# Side-chain swaps in a minibinder for HPr

The target is the phosphocarrier protein HPr from Fusobacteriales.

Target sequence: MEVKEVIITNKNGLHTRPGNVFVNLAKTFNSKVEVENGNGKKVKGTSLLKLLSLGIKEGATVKVYTDGIDETEALEQLTQYLIKMED

Starting binder sequence: MDELIVKVANIFDVEFKLYLDKDGIYILKAKEDEDEVTIALSEPVGKAVKLFLEKYKEGRVKEVKPKFLKLFLDEVAKKDKEKYNIFKNIFEDV

This is the structural model for those sequences.
């Protein structure tokens, strides 16, 4: 299991469009993906509805968890997406 | 048995269905893959959702979006914060 903490810098936060991209990227890996907001609520990172329920806004600290055969690559690609996303 | 009023198959890979139940309560369901979120709505808000989803299907959602968002989100915020986050994010991005 791998974990990394990132800060969301996108002005609109992790809203629907980047959220959907994240979910679809997460589904390409062979690892369980979870996302935790700053209040400690942790959800399945392959569910758009659950991801949006977290209410992740600009400046939020989030944790990404990956557990599986490709957990290291999954964590790197998913956290890099969160760091670099802008809209 | 609940009456299906309107269905939109795909807003950001989310399916929306609006029902009217036997007691006259509007029920909005959002489904994505294996996950589903449901919220009961007052009659005025349920009718606003109906119009919003109909206008979305016609490609004319901008005609109703500002008034819809205010009415709908004011009610949802009182009921459930997580559902508020879900619906706010989806419908604002439409």
């Amino acid at each position: 299991m791998e974990v990394k903490e990132v800060i969301i810098t996108n002005k609109n936060g992790l809203h629907t469009r980047p959220g959907n991209v994240f979910v679809n990227l997460a589904k390409t890996f062979n690892s369980k993906v979870e996302v935790e907001n700053g209040n400690g609520k942790k959800v399945k990172g392959t569910s758009l509805l659950k991801l949006l329920s977290l209410g992740i806004k600009e400046g939020a600290t989030v944790k990404v968890y990956t557990d599986g055969i490709d957990e290291t690559e999954a964590l790197e690609q998913l956290t890099q997406y969160l760091i670099k996303m802008e809209d | 048995m609940d009456e299906l009023i309107v269905k939109v198959a795909n807003i950001f890979d989310v399916e929306f269905k609006l029902y009217l139940d036997k007691d006259g309560i509007y029920i909005l369901k959002a489904k994505e893959d294996e996950d589903e979120v449901t919220i009961a709505l007052s009659e005025p808000v349920g009718k606003a959702v109906k119009l919003f989803l109909e206008k979305y299907k016609e490609g004319r959602v901008k005609e109703v979006k500002p008034k819809f968002l205010k009415l709908f989100l004011d009610e949802v915020a009182k009921k459930d914060k997580e559902k508020y986050n879900i619906f706010k994010n989806i419908f604002e991005d439409v």

All structures and binding outcomes here are computed predictions, not experimental measurements.

## 1. Mutant N89S/D93S

Is N89S/D93S an upgrade on the starting binder? Yes, a predicted upgrade. Both swaps sit in the binder's third helix. Ser89 gives up Asn89's packing on the target's His15, stays against Leu52 and adds hydrogen bonds to Thr16. Ser93 sheds most of Asp93's hydrogen bonds to the target's His15 to Arg17 stretch, but still touches Thr16 and bonds to Arg17 through its backbone.

Small hydroxyl side chains may fit this spot more easily, though neither swap can take the credit alone. Both are carried forward into the best design so far.

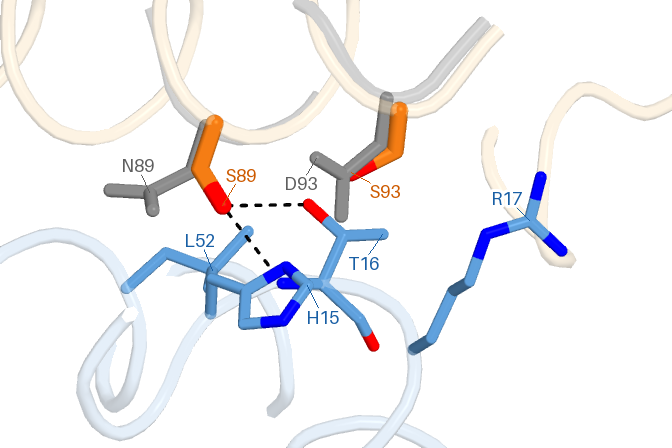
N89S/D93S beside the target's His15, Thr16, Arg17 and Leu52, with old side chains gray, new ones orange and target residues blue. The close-ups each come from a single predicted structure, whose polar contacts are dashed; the description keeps to bonds found in a majority of the models.

## 2. Mutant D35Q

Quick check on D35Q: gain, loss or wash? A predicted gain. On the binder's fourth strand, Asp35 makes a hydrogen bond to the target's Ser47 and a salt bridge to Lys50. Gln35 loses both, but packs against Leu49 as well as Lys50, while the binder's Glu34 gains a salt bridge to the target's Lys44.

A longer, neutral side chain probably makes a better neighbor for the hydrophobic leucine. D35Q joins the two serines in the best design so far.

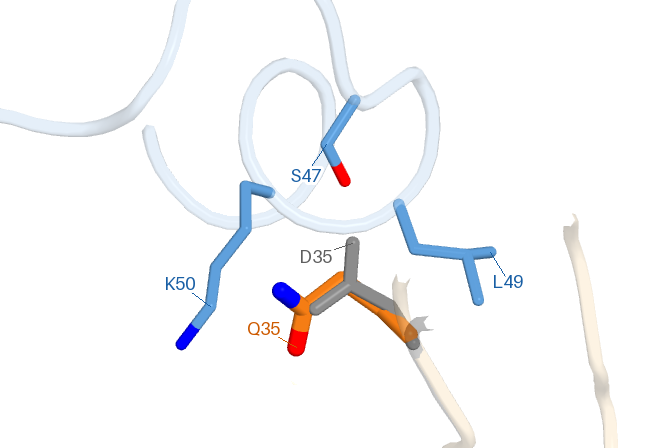
D35Q with the target's Ser47, Leu49 and Lys50.

## 3. Mutant A30M/S89K

Weaker or stronger: the binder with A30M/S89K? Much weaker, by prediction. On the binder's third strand, Met30 presses on the target's Leu49, which Ala30 only grazes. Lys89 bonds to the backbone of the target's Leu52 but keeps only its own backbone bond to Thr16.

The binder's Phe12 and Asp13 pick up contacts, yet its Gln35 and Val37 leave the target's Leu49, and its Asp33 loses the salt bridge to Lys27. The added bulk may shift the binder, so both swaps are dropped.

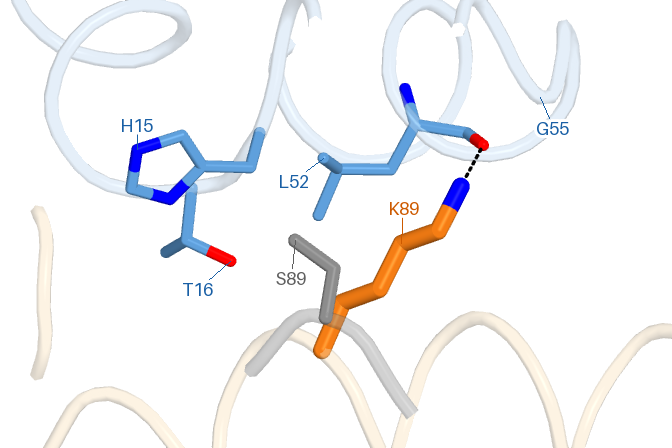
S89K with the target's His15, Thr16, Leu52 and Gly55.

## 4. Mutant V14H

Does V14H leave the target bound more firmly than the best design so far does? No, far less firmly in the model. The binder's Val14 sits in a loop and rests on the target's Leu49. With histidine there, no reliable binding arrangement emerges. A larger, polar ring plausibly suits this hydrophobic spot poorly, and valine stays.

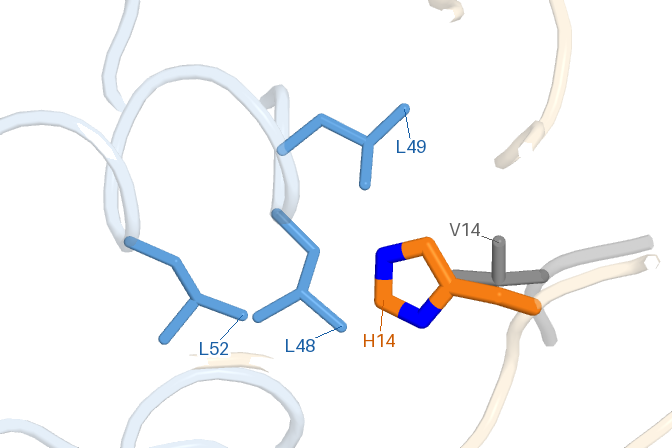
V14H laid onto the earlier design's pose, near the target's Leu48, Leu49 and Leu52.

## 5. Mutant E32I

Should we expect E32I to leave binding intact, or change it? Expect a large change for the worse. Glu32, on the binder's third strand, hydrogen-bonds to the target's Ser47 and to the backbone of Leu48 and Leu49. Ile32 still packs on the leucines but has no side-chain oxygens for those bonds.

The binder's Gln35 picks up Ser47, but its Val14 and Val37 lose the target's Leu49, and its Asp13 loses Asn20. The glutamate appears to anchor the surrounding contacts, and it is kept.

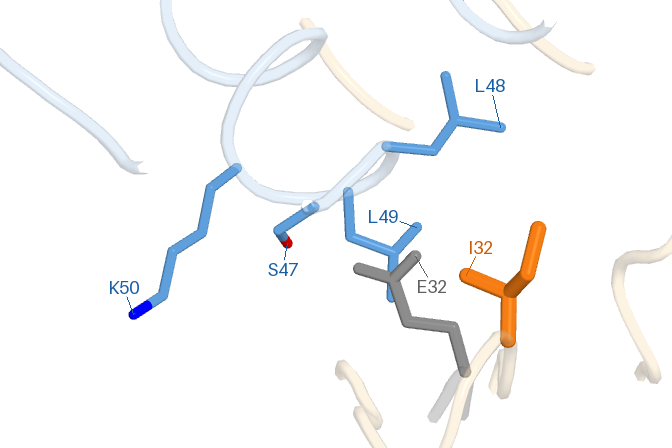
E32I with the target's Ser47, Leu48, Leu49 and Lys50.

## 6. Mutant S93E

If S93E were made, would binding suffer? Yes, it is predicted to suffer. Near the binder's C-terminus, Glu93 goes beyond Ser93's contacts, adding hydrogen bonds to the target's His15 and Thr16 and to the backbone of Thr16 and Arg17. The contacts alone do not explain the loss. Stripping water from a carboxylate may cost more than these bonds repay. Serine remains.

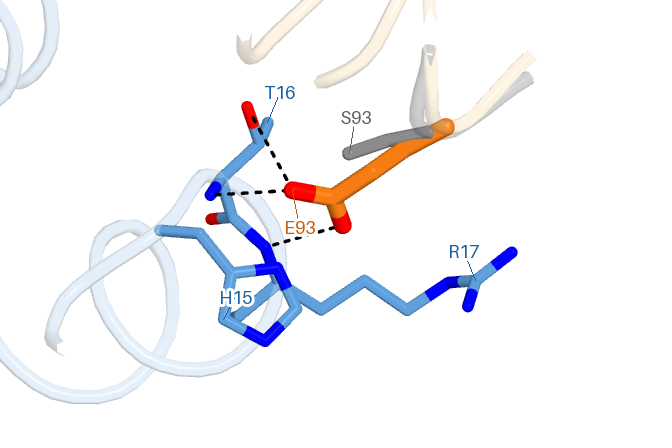
S93E with the target's His15, Thr16 and Arg17.

## 7. Mutant I86F

Is I86F an upgrade? No, it is a large predicted downgrade. From the binder's third helix, Ile86 lies against the target's Leu49, Leu52 and Ser53. Phe86 reaches only the leucines.

The binder's Ser93 gains a hydrogen bond to the target's Thr16, but its Asp13, Glu34 and Gln35 lose contacts with Asn20, Lys44 and Leu49, respectively. The rigid ring may be the wrong shape for this space, so isoleucine stays.

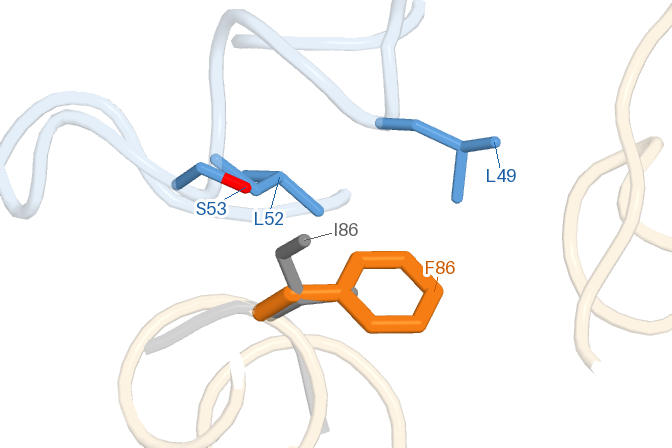
I86F with the target's Leu49, Leu52 and Ser53.

## 8. Mutant I86L

Does I86L come out as a gain, a loss or a wash? A computed loss. The binder's Leu86 keeps the target's Leu52 and Ser53 but misses Leu49. Leucine matches isoleucine in size and differs in where it branches, which suggests that shape matters here beyond hydrophobicity. The swap is set aside.

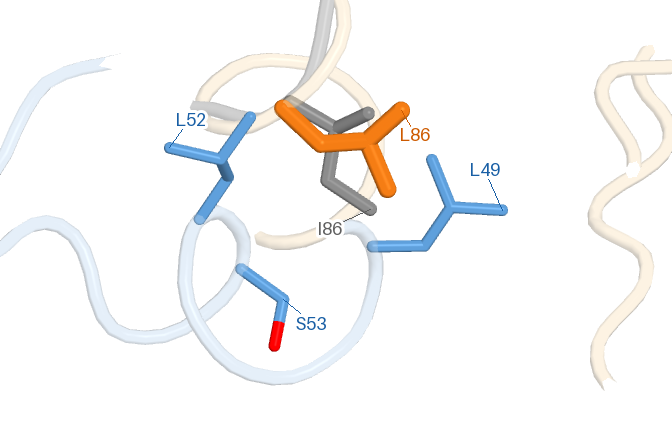
I86L with the target's Leu49, Leu52 and Ser53.

## 9. Mutant F12N

Is the binder weaker or stronger with F12N? It is predicted to be much weaker. The binder's loop residue Phe12 covers the target's Thr16 and Arg17, whereas Asn12 touches only Thr16. The binder's Glu32 also loses its hold on the target's Ser47 and the Leu49 backbone. A broad ring probably supplies packing that a short amide cannot, and phenylalanine is retained.

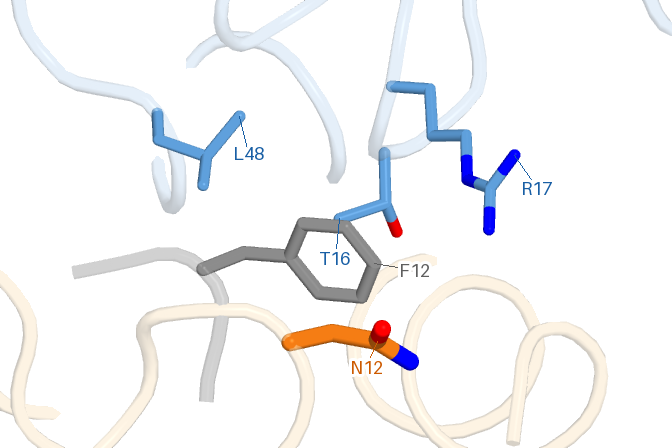
F12N with the target's Thr16, Arg17 and Leu48.

## 10. Mutant E32G/S89Y

Would E32G/S89Y hold the target more firmly than the best design so far? No, the predicted hold is far looser. The model cannot place this mutant with confidence. Glycine removes the binder side chain that bonds to the target's Ser47 to Leu49 stretch, and tyrosine puts a large ring where serine bonds to the target's Thr16. Either could be responsible, and neither is kept.

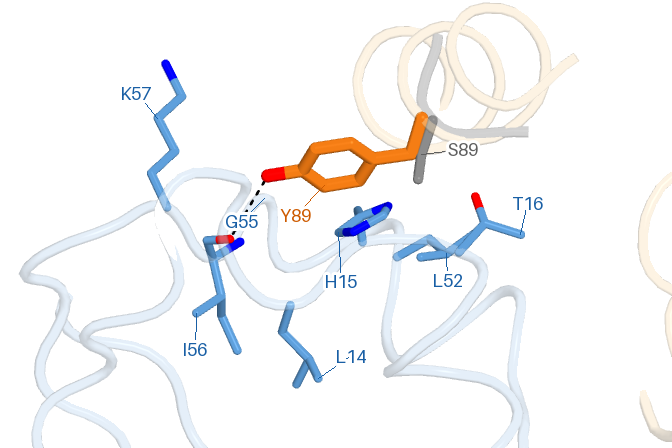
S89Y with the target's Leu14, His15, Thr16, Leu52 and Gly55.

## 11. Mutant E82L

Should we expect E82L to change binding or leave it intact? Expect a change for the worse. In the binder's third helix, Glu82 packs on the target's Lys41 and Ser53 and forms a salt bridge with the lysine. Leu82 preserves the packing without the salt bridge, so the missing charge is the likely cause. Glutamate stays.

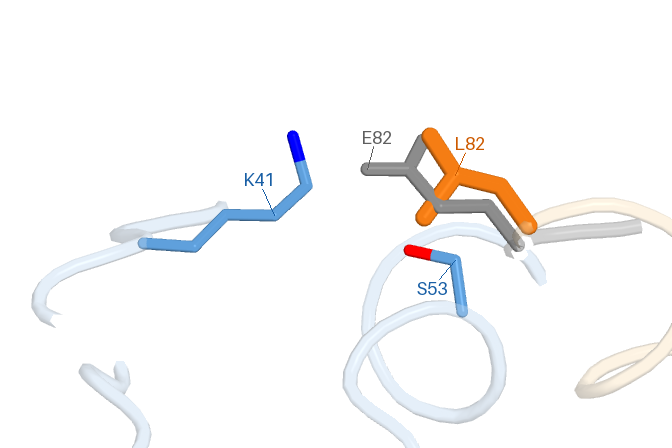
E82L with the target's Lys41 and Ser53.

## 12. Mutant E32M/E36D

Would binding suffer under E32M/E36D? Yes, severely, according to the prediction. No trustworthy pose is found. In the binder, Met32 has roughly glutamate's reach but lacks the carboxylate that bonds to the target's Ser47 and nearby backbone. Asp36 shortens a fourth-strand residue that only brushes the target's Leu49. Position 32 is the likelier cause, though the pair cannot prove it. Both are discarded.

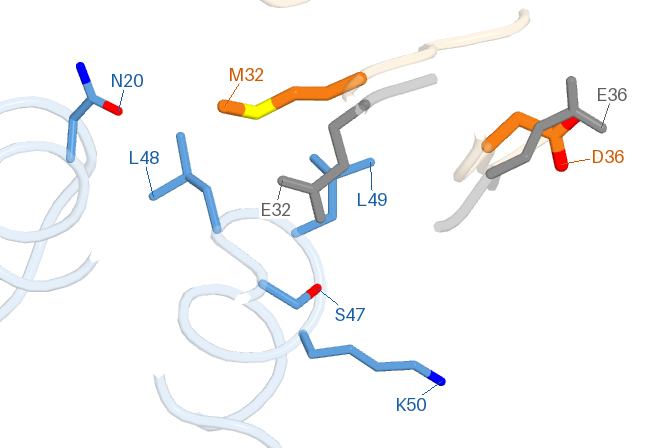
E32M/E36D with the target's Asn20, Ser47, Leu48, Leu49 and Lys50.

## 13. Mutant E32K/E34R

Is E32K/E34R an upgrade? No, the model makes it a steep downgrade. It yields no dependable complex. Both binder positions turn from negative to positive. Lys32 cannot accept the hydrogen bonds that glutamate takes from the target, and Arg34 replaces the loop's salt bridge to the target's Lys44 with a like charge that may repel it. Both glutamates remain.

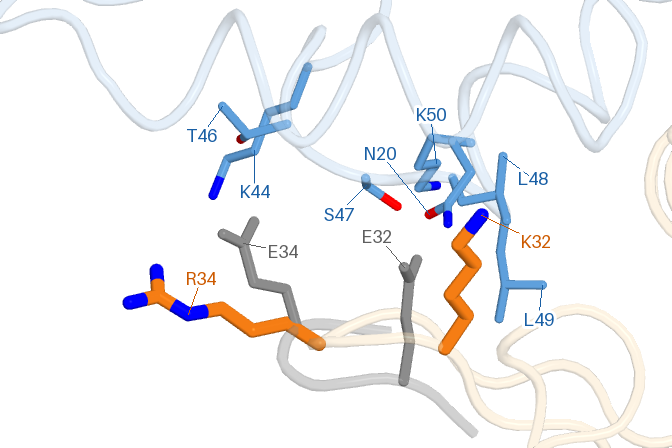
E32K/E34R laid onto the earlier design's pose, near the target's Lys44, Ser47, Leu48, Leu49 and Lys50.

## 14. Mutant V14T/N85R

Quick check on V14T/N85R: gain, loss or wash? A predicted loss. The binder's Thr14 trades a valine methyl for a hydroxyl and only skims the target's Leu48 and Leu49. In the binder's third helix, Arg85 keeps Asn85's hydrogen bond to the backbone of the target's Ser53 but loses the packing on Ser53 and Gly55.

The binder's Glu82 also stops packing on the target's Lys41. Looser fits at both sites may contribute, and the pair is dropped.

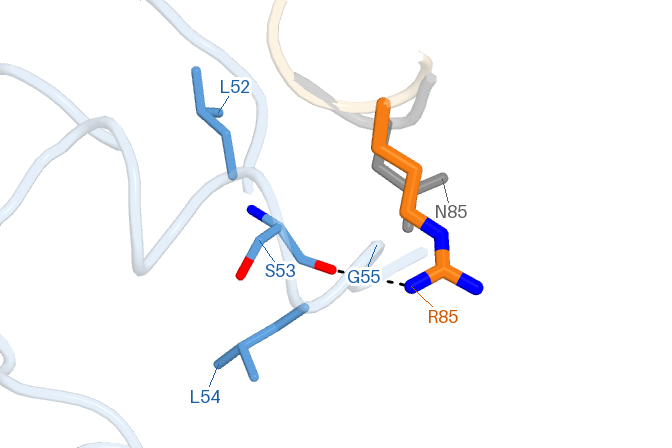
N85R with the target's Leu52, Ser53, Leu54 and Gly55.

## 15. Mutant Q35D/S93D

Weaker or stronger: the binder with Q35D/S93D? Weaker, as modelled. Both binder positions return to their starting residues. Asp35 regains its bonds to the target's Ser47 and Lys50 but leaves Leu49, and Asp93 restores its hydrogen bonds along the target's His15 to Arg17 stretch.

Meanwhile, the binder's Glu32 loses Ser47 and the Leu49 backbone, perhaps because two carboxylates compete for the same serine. Gln35 and Ser93 stay.

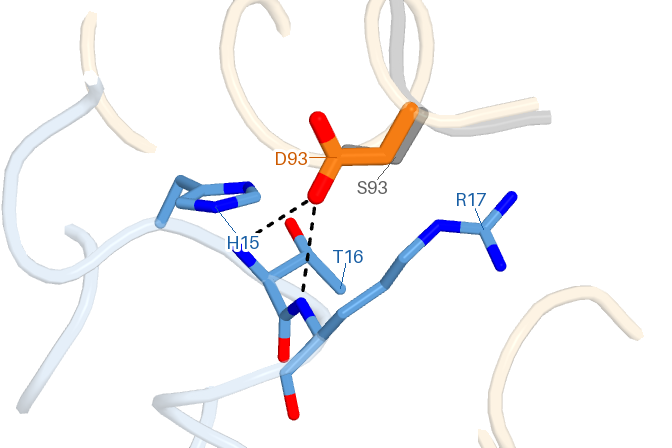
S93D with the target's His15, Thr16 and Arg17.

## 16. Mutant V37Y/I90N

Does V37Y/I90N bind the target more firmly than the best design so far? No, far less firmly by prediction. The model finds no convincing arrangement. Val37, on the binder's fourth strand, normally meets the target's Leu49, and Ile90, in its third helix, meets the target's Leu52. Tyrosine may crowd the first site, and asparagine may be too polar for the second. Their effects cannot be separated, and neither is adopted.

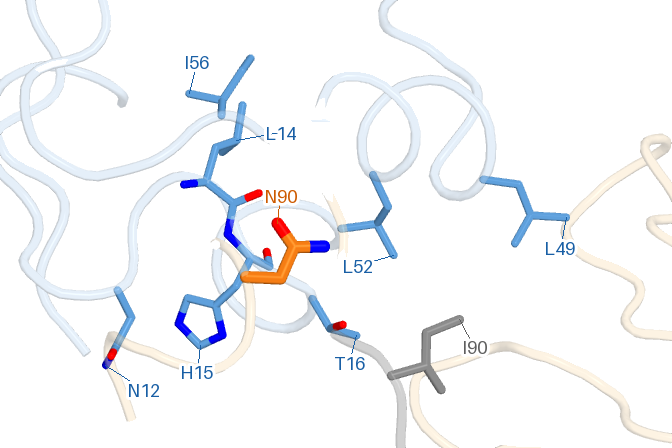
I90N laid onto the earlier design's pose, near the target's His15, Thr16, Leu49, Leu52 and Ile56.

## 17. Mutant A30V/E36P

Should we expect binding to stay intact with A30V/E36P, or change? Expect it to change greatly for the worse. The binder's Val30 packs on the target's Leu49 more than alanine does, while Pro36 makes no lasting target contact. The binder's Asp13, Asp33 and Gln35 lose the target's Asn20, Lys27 and Leu49, respectively.

Proline lacks a backbone NH and may distort the strand, or valine may crowd its neighbors. Both swaps are left behind.

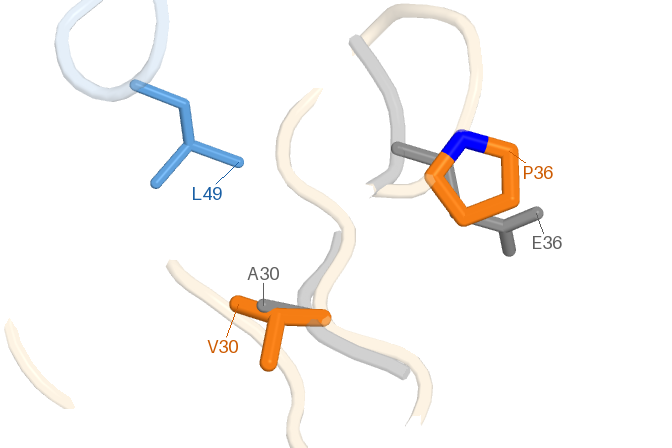
A30V/E36P with the target's Leu49.

## 18. Mutant D13G

If D13G were made, would binding suffer? Yes, the model says it would. The binder's loop residue Asp13 hydrogen-bonds to the target's Asn20, while Gly13 has no stable contact. The binder's Val37 also slips off the target's Leu49. The lost bond and a more flexible loop could both contribute, so aspartate is kept.

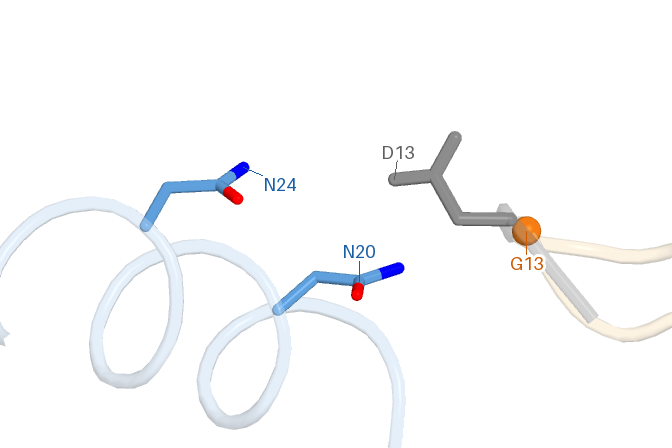
D13G with the target's Asn20 and Asn24.

## 19. Mutant D33T/I86F

Is D33T/I86F an upgrade? No, a major predicted downgrade. In a binder loop, Thr33 loses Asp33's salt bridge to the target's Lys27, and Phe86 again misses the target's Ser53. The binder's Ser93 gains a bond to the target's Thr16, but its Val14 and Glu82 stop packing on Leu49 and Lys41. I86F alone already fares very poorly, so the share due to D33T is unclear. Neither is carried forward.

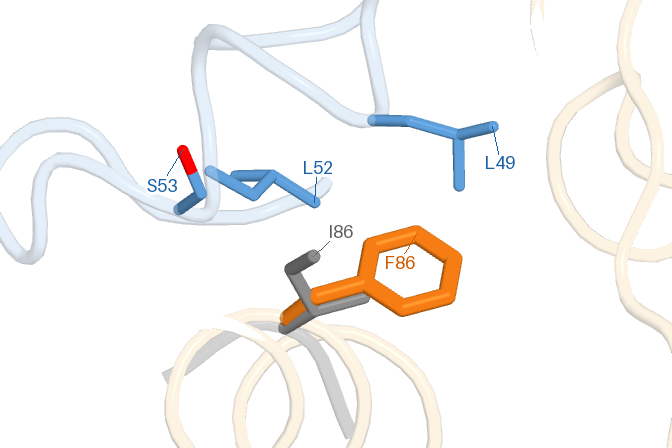
I86F with the target's Leu49, Leu52 and Ser53.

## What this target wants from a binder

The best design overall is mutant 2, which carries D35Q/N89S/D93S and is predicted to bind far better than the starting binder, with a confidently modelled interface.

Final binder sequence: MDELIVKVANIFDVEFKLYLDKDGIYILKAKEDEQEVTIALSEPVGKAVKLFLEKYKEGRVKEVKPKFLKLFLDEVAKKDKEKYNIFKSIFESV

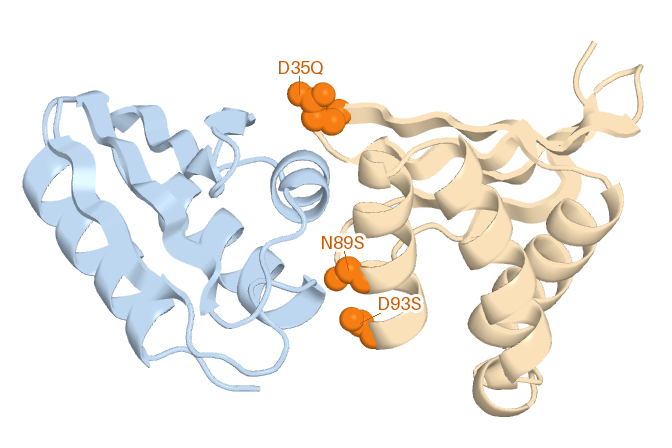
The whole final complex, with the target pale blue, the binder pale orange and side chains that differ from the start as orange spheres.

The predictions favor a close hydrophobic fit around the target's Leu49 and Leu52, supplied by the binder's Val14, Val37, Ile86 and Ile90 and helped by a neutral Gln35. Single swaps support valine at 14 and isoleucine at 86, while the evidence for 37 and 90 comes from a paired swap.

They also favor glutamate at binder position 32, bonding to the target's Ser47 and the adjoining backbone. Every mutant that replaces it fares far worse. Toward the target's Thr16 and Arg17, the preference is for an aromatic ring at binder position 12 and small serines at 89 and 93. Around the edge, the binder's Asp13 pairs with the target's Asn20 and its Glu82 with Lys41. Its Asp33, Glu34 and Asn85 meet the target's Lys27, Lys44 and Ser53, but are tested only alongside other swaps.

The predictions argue against rings at binder positions 14 and 86, a carboxylate at 35 or 93, and removing the charge at 82. More tentatively, they disfavor extra bulk at 30, 37 or 89 and proline at 36. Extra hydrogen bonds alone do not ensure better predicted binding, so judge each swap by what happens to the neighboring contacts too.